Engineer: How can a helical minibinder grip a loop rich in methionine, proline and glycine, which offer little side-chain hydrogen bonding? The target is a YtkA-like domain-containing protein from Arcobacteraceae.

Target: MKNIFKLFAGLLVAFNLVHADPLLQEGSKDGYDVKLSSEKSLVMGSNEIIIELAKDGAKLSNAKVKIKFFMPEMPGMPYMESEIKGKIVDGKFKASVNFAMGGTWQYQLKFKTEDGKVHTVRGSVNI

Starting binder: SIIERIRRRFRRRLREHMRYLEREERRMRGEGVSDEEIRQTLRDYLQNFLNFFGMQAQQELNQ

Co-folded model of the target and the binder:
Amino acid sequence: MKNIFKLFAGLLVAFNLVHADPLLQEGSKDGYDVKLSSEKSLVMGSNEIIIELAKDGAKLSNAKVKIKFFMPEMPGMPYMESEIKGKIVDGKFKASVNFAMGGTWQYQLKFKTEDGKVHTVRGSVNI
Amino acid sequence: SIIERIRRRFRRRLREHMRYLEREERRMRGEGVSDEEIRQTLRDYLQNFLNFFGMQAQQELNQ
Repeated sequence: MKNIFKLFAGLLVAFNLVHADPLLQEGSKDGYDVKLSSEKSLVMGSNEIIIELAKDGAKLSNAKVKIKFFMPEMPGMPYMESEIKGKIVDGKFKASVNFAMGGTWQYQLKFKTEDGKVHTVRGSVNI
Repeated sequence: SIIERIRRRFRRRLREHMRYLEREERRMRGEGVSDEEIRQTLRDYLQNFLNFFGMQAQQELNQ
């Protein structure tokens, strides 16, 4: 209870100062370099996100990719999702994503490499 | 009135949401999540709830 009251006070102050930068998230999974980025700040509605995959400095090709953005179901708020499928071409896949509302969306990025293995990366974005 | 219905629904939904946030706080703390990450996650969840409720209320007012 006490921490939640402090959260409320912080939220009221913080939302007046937020101006989102373009998306940039980098990491590695199972020896693969994974990058999510956007040219513009993410907004409610239509966006373009770039997914880049590489291994040992070499861009992947022909990997199948799927990214799901979602908000988990919570009391008073239904589950929401947006899922995009595609293929990595020359190390990149451009995904057209629609976010139905502002807030924090979780994501699950899955990519299937030529050896048939599926790799999963999780994260979140602020809209 | 429609505004009174919306306010009653908000109070009820907010209470339910706050109980959910308390359960999530305990779960994350039991998993060893840092205080900073817990606070940020709860802020995100609350903001999402407020955004969703606001959108729903606006849609009702526009009908």

Analyst: Such loops generally call for nonpolar packing and hydrogen bonds to the backbone. Every structure and binding effect here is computed by a predictive model, not measured. Each variant is compared with its parent, the best binder so far.

Engineer: What happens with binder tyrosine 20 to phenylalanine, leucine 21 to tryptophan and arginine 29 to histidine?

Analyst: Predicted affinity decreases sharply. In the parent's first helix, Tyr20 rests on target Met74 and Pro75, while the other two graze target Ile4 and Asn3. The variant cannot be placed reliably, so the cause is unclear.

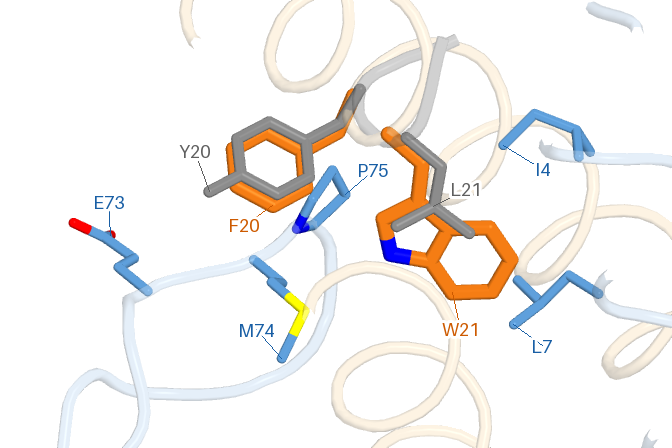
Tyrosine 20 to phenylalanine and leucine 21 to tryptophan near target Ile4, Met74 and Pro75, with old side chains gray, new ones orange and target residues blue. These views use one predicted model apiece and draw its polar contacts as dashes; the text counts only contacts that most of the models share.

Engineer: And aspartate 44 to threonine with leucine 50 to tryptophan?

Analyst: That comes out behind in the prediction, with no dependable placement. Both lie in the second helix. Losing Asp44's hydrogen bond to target Thr104 may matter, as may added bulk near target Leu11.

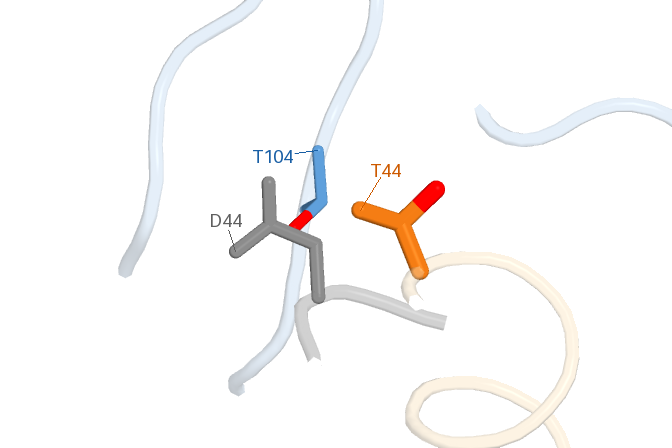
Aspartate 44 to threonine beside target Thr104.

Engineer: Leucine 14 to valine, tyrosine 20 to tryptophan and asparagine 51 to threonine?

Analyst: Together they are predicted to improve binding, and this becomes the parent. Trp20 still covers target Met74 and Pro75, perhaps better with its larger ring. Position 51 trades a hydrogen bond to target Gly102's backbone for packing against target Met101, and binder Asp44 loses its hydrogen bond. Position 14 makes no lasting contact.

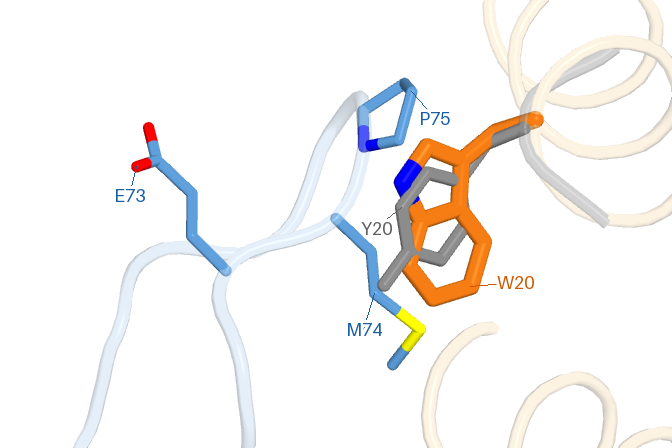
Tyrosine 20 to tryptophan near target Met74 and Pro75, with the old binder overlaid on the new pose.

Engineer: Arginine 11 to leucine, glutamate 16 to methionine and tryptophan 20 to tyrosine?

Analyst: The set is computed to be strongly unfavorable and yields no trustworthy complex. Shrinking the ring over target Met74 and Pro75 is a plausible cause, since Arg11 has no steady contact and Glu16 only brushes that proline, but no replacement is isolated.

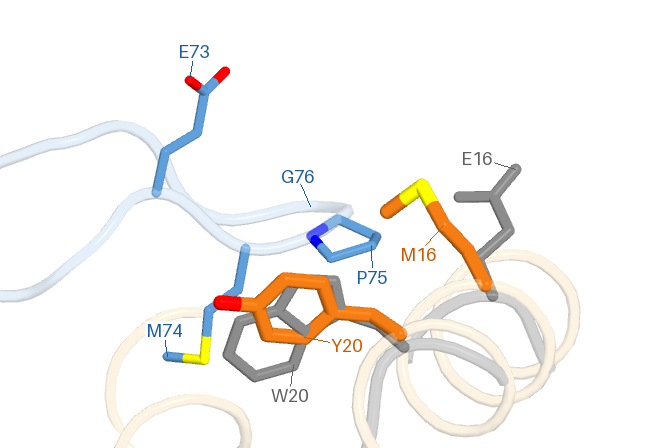
Tryptophan 20 to tyrosine and glutamate 16 to methionine, overlaid on the parent's pose near target Met74 and Pro75.

Engineer: What about arginine 13 to leucine, histidine 17 to valine and threonine 51 to asparagine?

Analyst: Predicted affinity increases, and all three carry forward. The binder repositions: Leu13 touches target Pro75 as well as Gly76, and position 17 moves from target Met74 to Pro75. Nonpolar side chains plausibly suit the proline ring, though Asn51 also restores the bond to target Gly102.

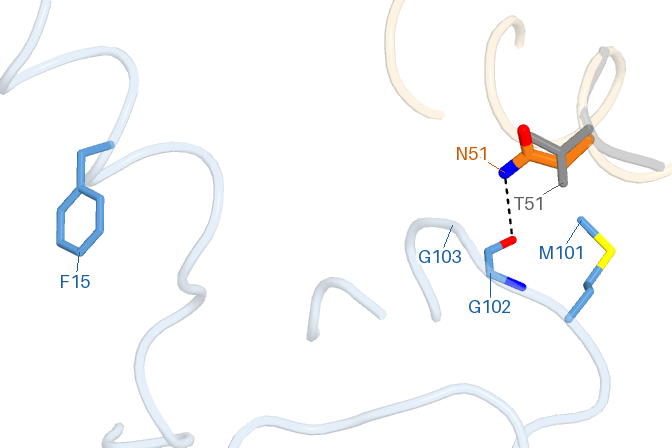
Threonine 51 to asparagine near target Met101, Gly102 and Gly103.

Engineer: Tryptophan 20 to isoleucine with tyrosine 45 to threonine?

Analyst: This is expected to reduce affinity greatly. The parent's rings, one from each helix, share target Met74, with Trp20 also on target Pro75 and Tyr45 on target Pro72. Smaller branched residues probably cannot cover that surface, though the variant's placement is uncertain.

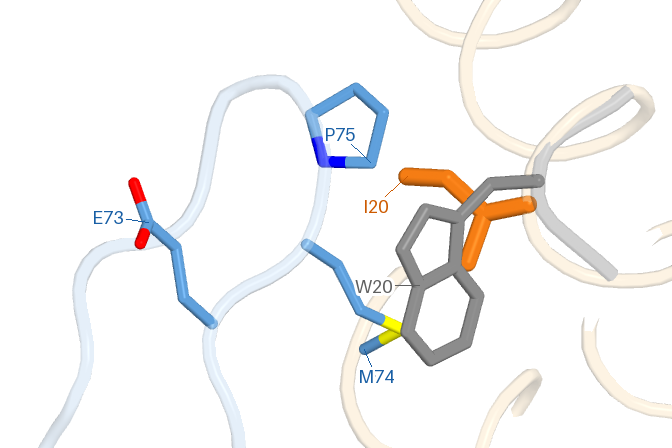
Tryptophan 20 to isoleucine, overlaid on the parent's pose near target Met74 and Pro75.

Engineer: Isoleucine 3 to leucine with asparagine 62 to glutamine?

Analyst: The pair comes out ahead in the prediction and is kept. These positions near the binder's ends have no steady target contact before or after. Binder Tyr45 now also reaches target Gln106, but the contacts do not explain how.

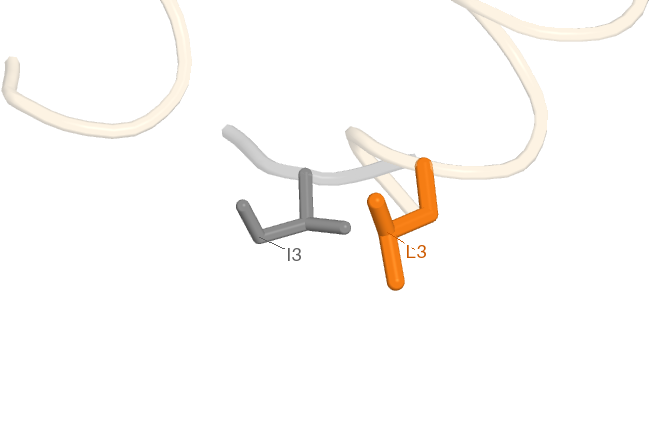
Isoleucine 3 to leucine, with no target residue close enough to draw.

Engineer: Leucine 13 to lysine with tyrosine 45 to leucine?

Analyst: That is predicted to impair binding severely. Lys13 loses target Pro75, and Leu45 keeps target Met74 but not Pro72 or Gln106. As the binder shifts, its Trp20 also leaves that Pro72. Binder Asn51 regains a bond to target Gly102 that has lapsed in the parent, apparently too little compensation.

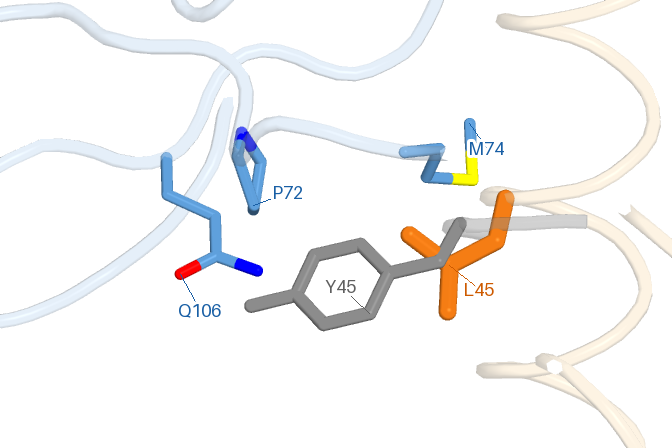
Tyrosine 45 to leucine near target Pro72, Met74 and Gln106.

Engineer: Tyrosine 45 to tryptophan, asparagine 48 to isoleucine and phenylalanine 49 to valine?

Analyst: This falls far behind in the prediction, without a credible bound arrangement. Asn48 normally lies against target Met71 and Met77 and bonds to target Thr104's backbone. Isoleucine's side chain cannot make that bond, although either neighboring replacement could contribute.

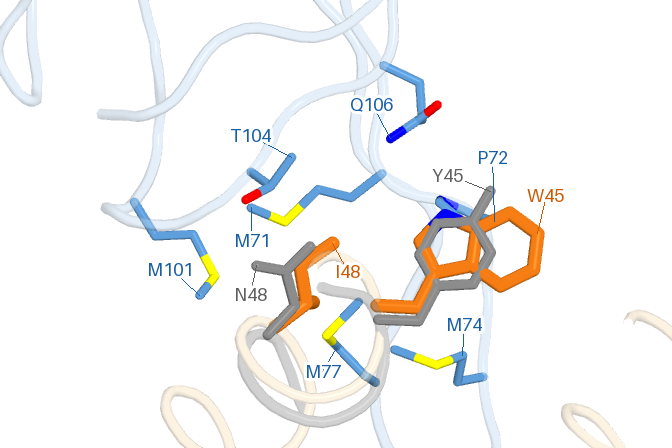
Asparagine 48 to isoleucine and tyrosine 45 to tryptophan, overlaid on the parent's pose near target Met71, Met74 and Thr104.

Engineer: Asparagine 48 to serine, phenylalanine 49 to valine and phenylalanine 52 to glutamine?

Analyst: Predicted affinity drops steeply. Ser48 keeps the backbone bond but loses both methionines, and Gln52 keeps target Met77 and Met101 but loses Gly76 and Pro78. The shifted binder gains packing on target Ile4, Phe8 and Leu11, and through Val49 on target Met74 and Met77, seemingly a poor exchange.

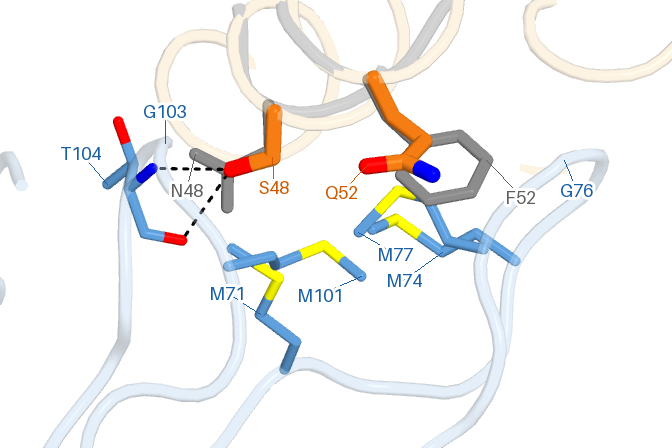
Asparagine 48 to serine and phenylalanine 52 to glutamine near target Met77, Met101 and Thr104, with the old binder overlaid.

Engineer: Aspartate 44 to asparagine, phenylalanine 49 to valine and phenylalanine 52 to leucine?

Analyst: These are computed to be unfavorable. Asn44 stays on target Thr104 and Val49 meets target Met74 and Met77, but Leu52 retains only that Met77. Losing the broad ring may be responsible, though binder Leu13 and Asn48 also shed contacts.

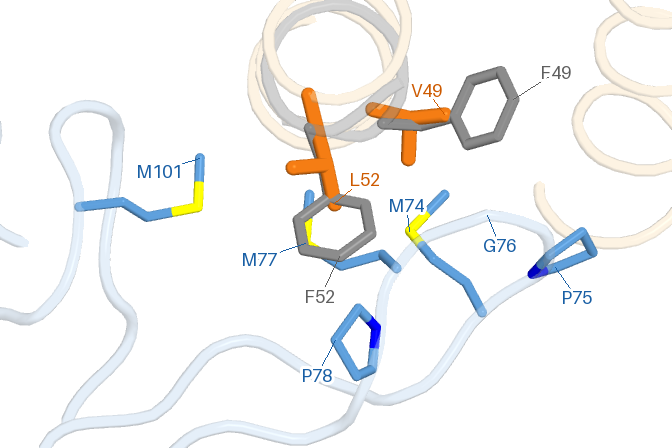
Phenylalanine 52 to leucine and phenylalanine 49 to valine near target Met74, Met77 and Met101.

Engineer: Tryptophan 20 to methionine with phenylalanine 49 to valine?

Analyst: They are expected to reduce affinity markedly. Both new residues touch target Met74, but the binder moves, its positions 20 and 45 lose target Pro72, and Tyr45 leaves target Gln106. A flexible chain may brace the loop less well than a rigid ring.

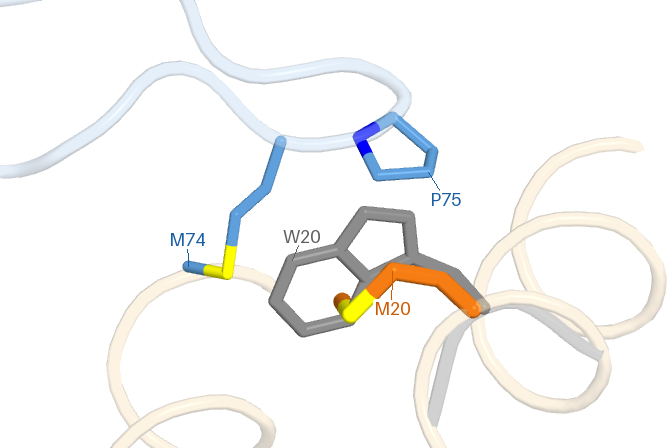
Tryptophan 20 to methionine near target Met74 and Pro75, with the old binder overlaid.

Engineer: Glutamate 16 to glycine, aspartate 44 to asparagine and tyrosine 45 to arginine?

Analyst: The variant comes out far behind in the prediction. In a shifted pose, Gly16 scarcely reaches target Pro75, where Glu16 packs in the parent. Asn44 keeps target Thor104, while Arg45 holds only target Met74. Glycine may also weaken the helix.

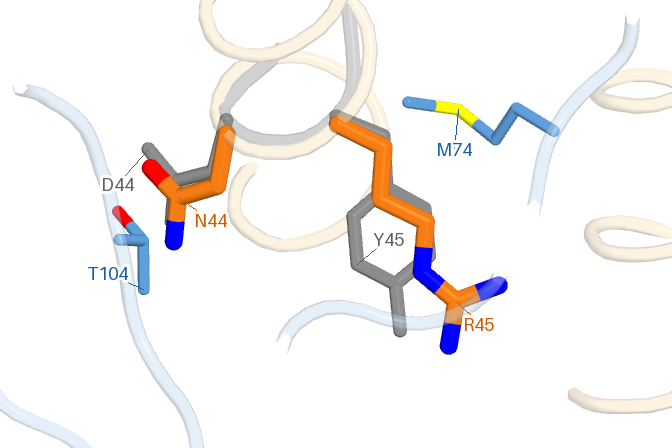
Tyrosine 45 to arginine and aspartate 44 to asparagine near target Met74 and Thr104, with the old binder overlaid.

Engineer: Tryptophan 20 to isoleucine with aspartate 44 to asparagine?

Analyst: Predicted affinity decreases greatly. Asn44 gains a hydrogen bond to target Thor104, but the binder shifts, Ile20 misses target Pro72, and Asn48 loses target Met77. Again, packing seems to outweigh an added bond.

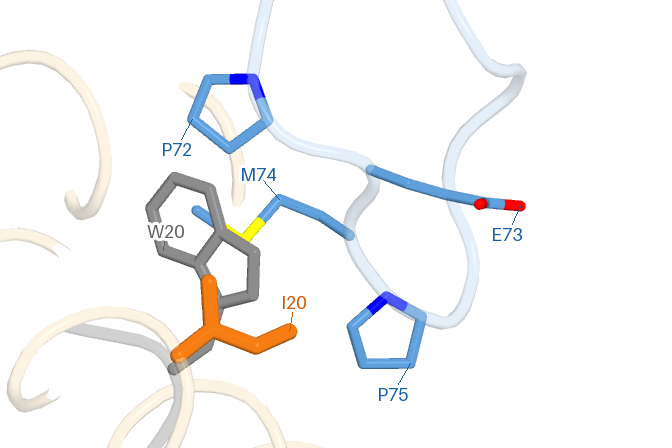
Tryptophan 20 to isoleucine near target Pro72, Met74 and Pro75, with the old binder overlaid.

Engineer: Glutamate 16 to serine, aspartate 44 to asparagine and tyrosine 45 to glutamate?

Analyst: This is predicted to impair binding. Ser16 and Asn44 preserve their positions' contacts, but Glu45 keeps only target Met74, suggesting a carboxylate substitutes poorly for the ring. Binder Leu13 and Trp20 lose target Pro75 and Pro72, respectively.

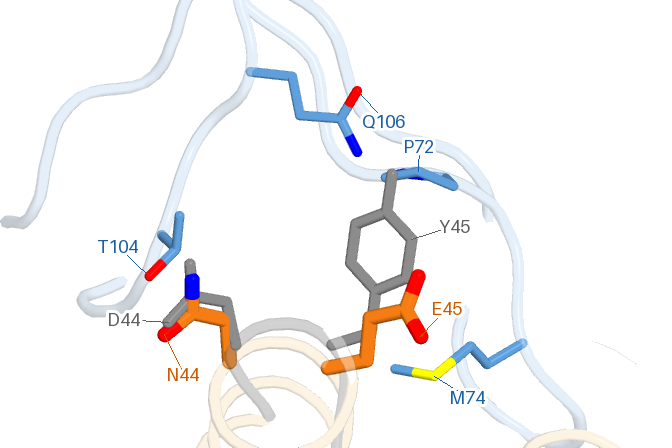
Tyrosine 45 to glutamate and aspartate 44 to asparagine near target Pro72, Met74 and Thr104.

Engineer: Glutamate 16 to glycine, glutamate 37 to threonine and tyrosine 45 to glutamate?

Analyst: The combination is computed to be highly unfavorable. The same contacts disappear, and Gly16 only skims target Pro75. That may explain the larger penalty than with serine, but the variants also differ at binder position 44 and the noncontacting 37.

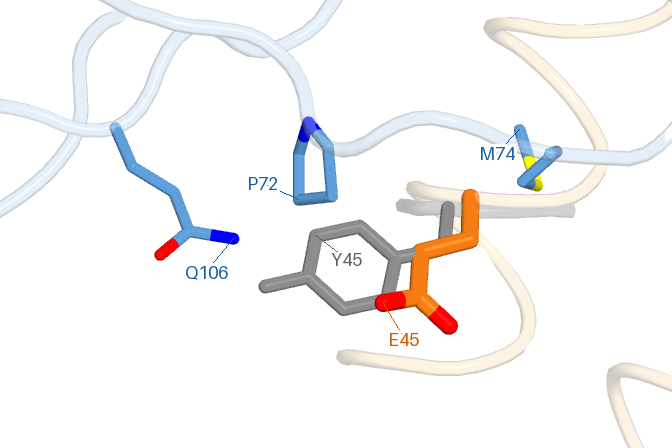
Tyrosine 45 to glutamate near target Pro72, Met74 and Gln106.

Engineer: Which design is best overall?

Analyst: The parent carrying Leu3, Leu13, Val14, Val17, Trp20 and Gln62, which comes out far ahead of the start in the prediction, with a confidently modelled interface.

Final binder: SILERIRRRFRRLVREVMRWLEREERRMRGEGVSDEEIRQTLRDYLQNFLNFFGMQAQQELQQ

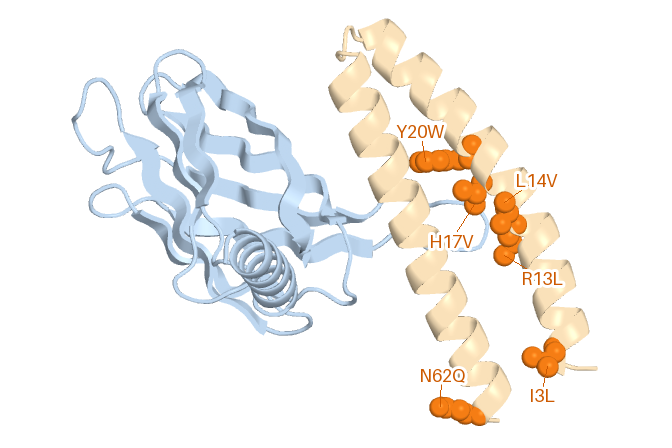
The final complex, with the target pale blue, the binder pale orange and side chains that differ from the start as orange spheres.

Engineer: What does this target want from a binder?

Analyst: The predictions favor aromatic coverage of its loop: binder Trp20 and Tyr45 around target Pro72 and Met74, and binder Phe52 across target Gly76, Met77, Pro78 and Met101. Binder Leu13, Glu16 and Val17 surround target Pro75, while Asn48 combines methionine packing with a bond to target Thr104's backbone. Binder Asp44 and Met55 add packing on target Thr104 and Met101.

They disfavor variants with nonaromatic residues at binder positions 20, 45 or 52, glycine at 16, or replacements of Asn48, even when contacts appear elsewhere. Because the replacements come in groups, each single-position preference remains an inference.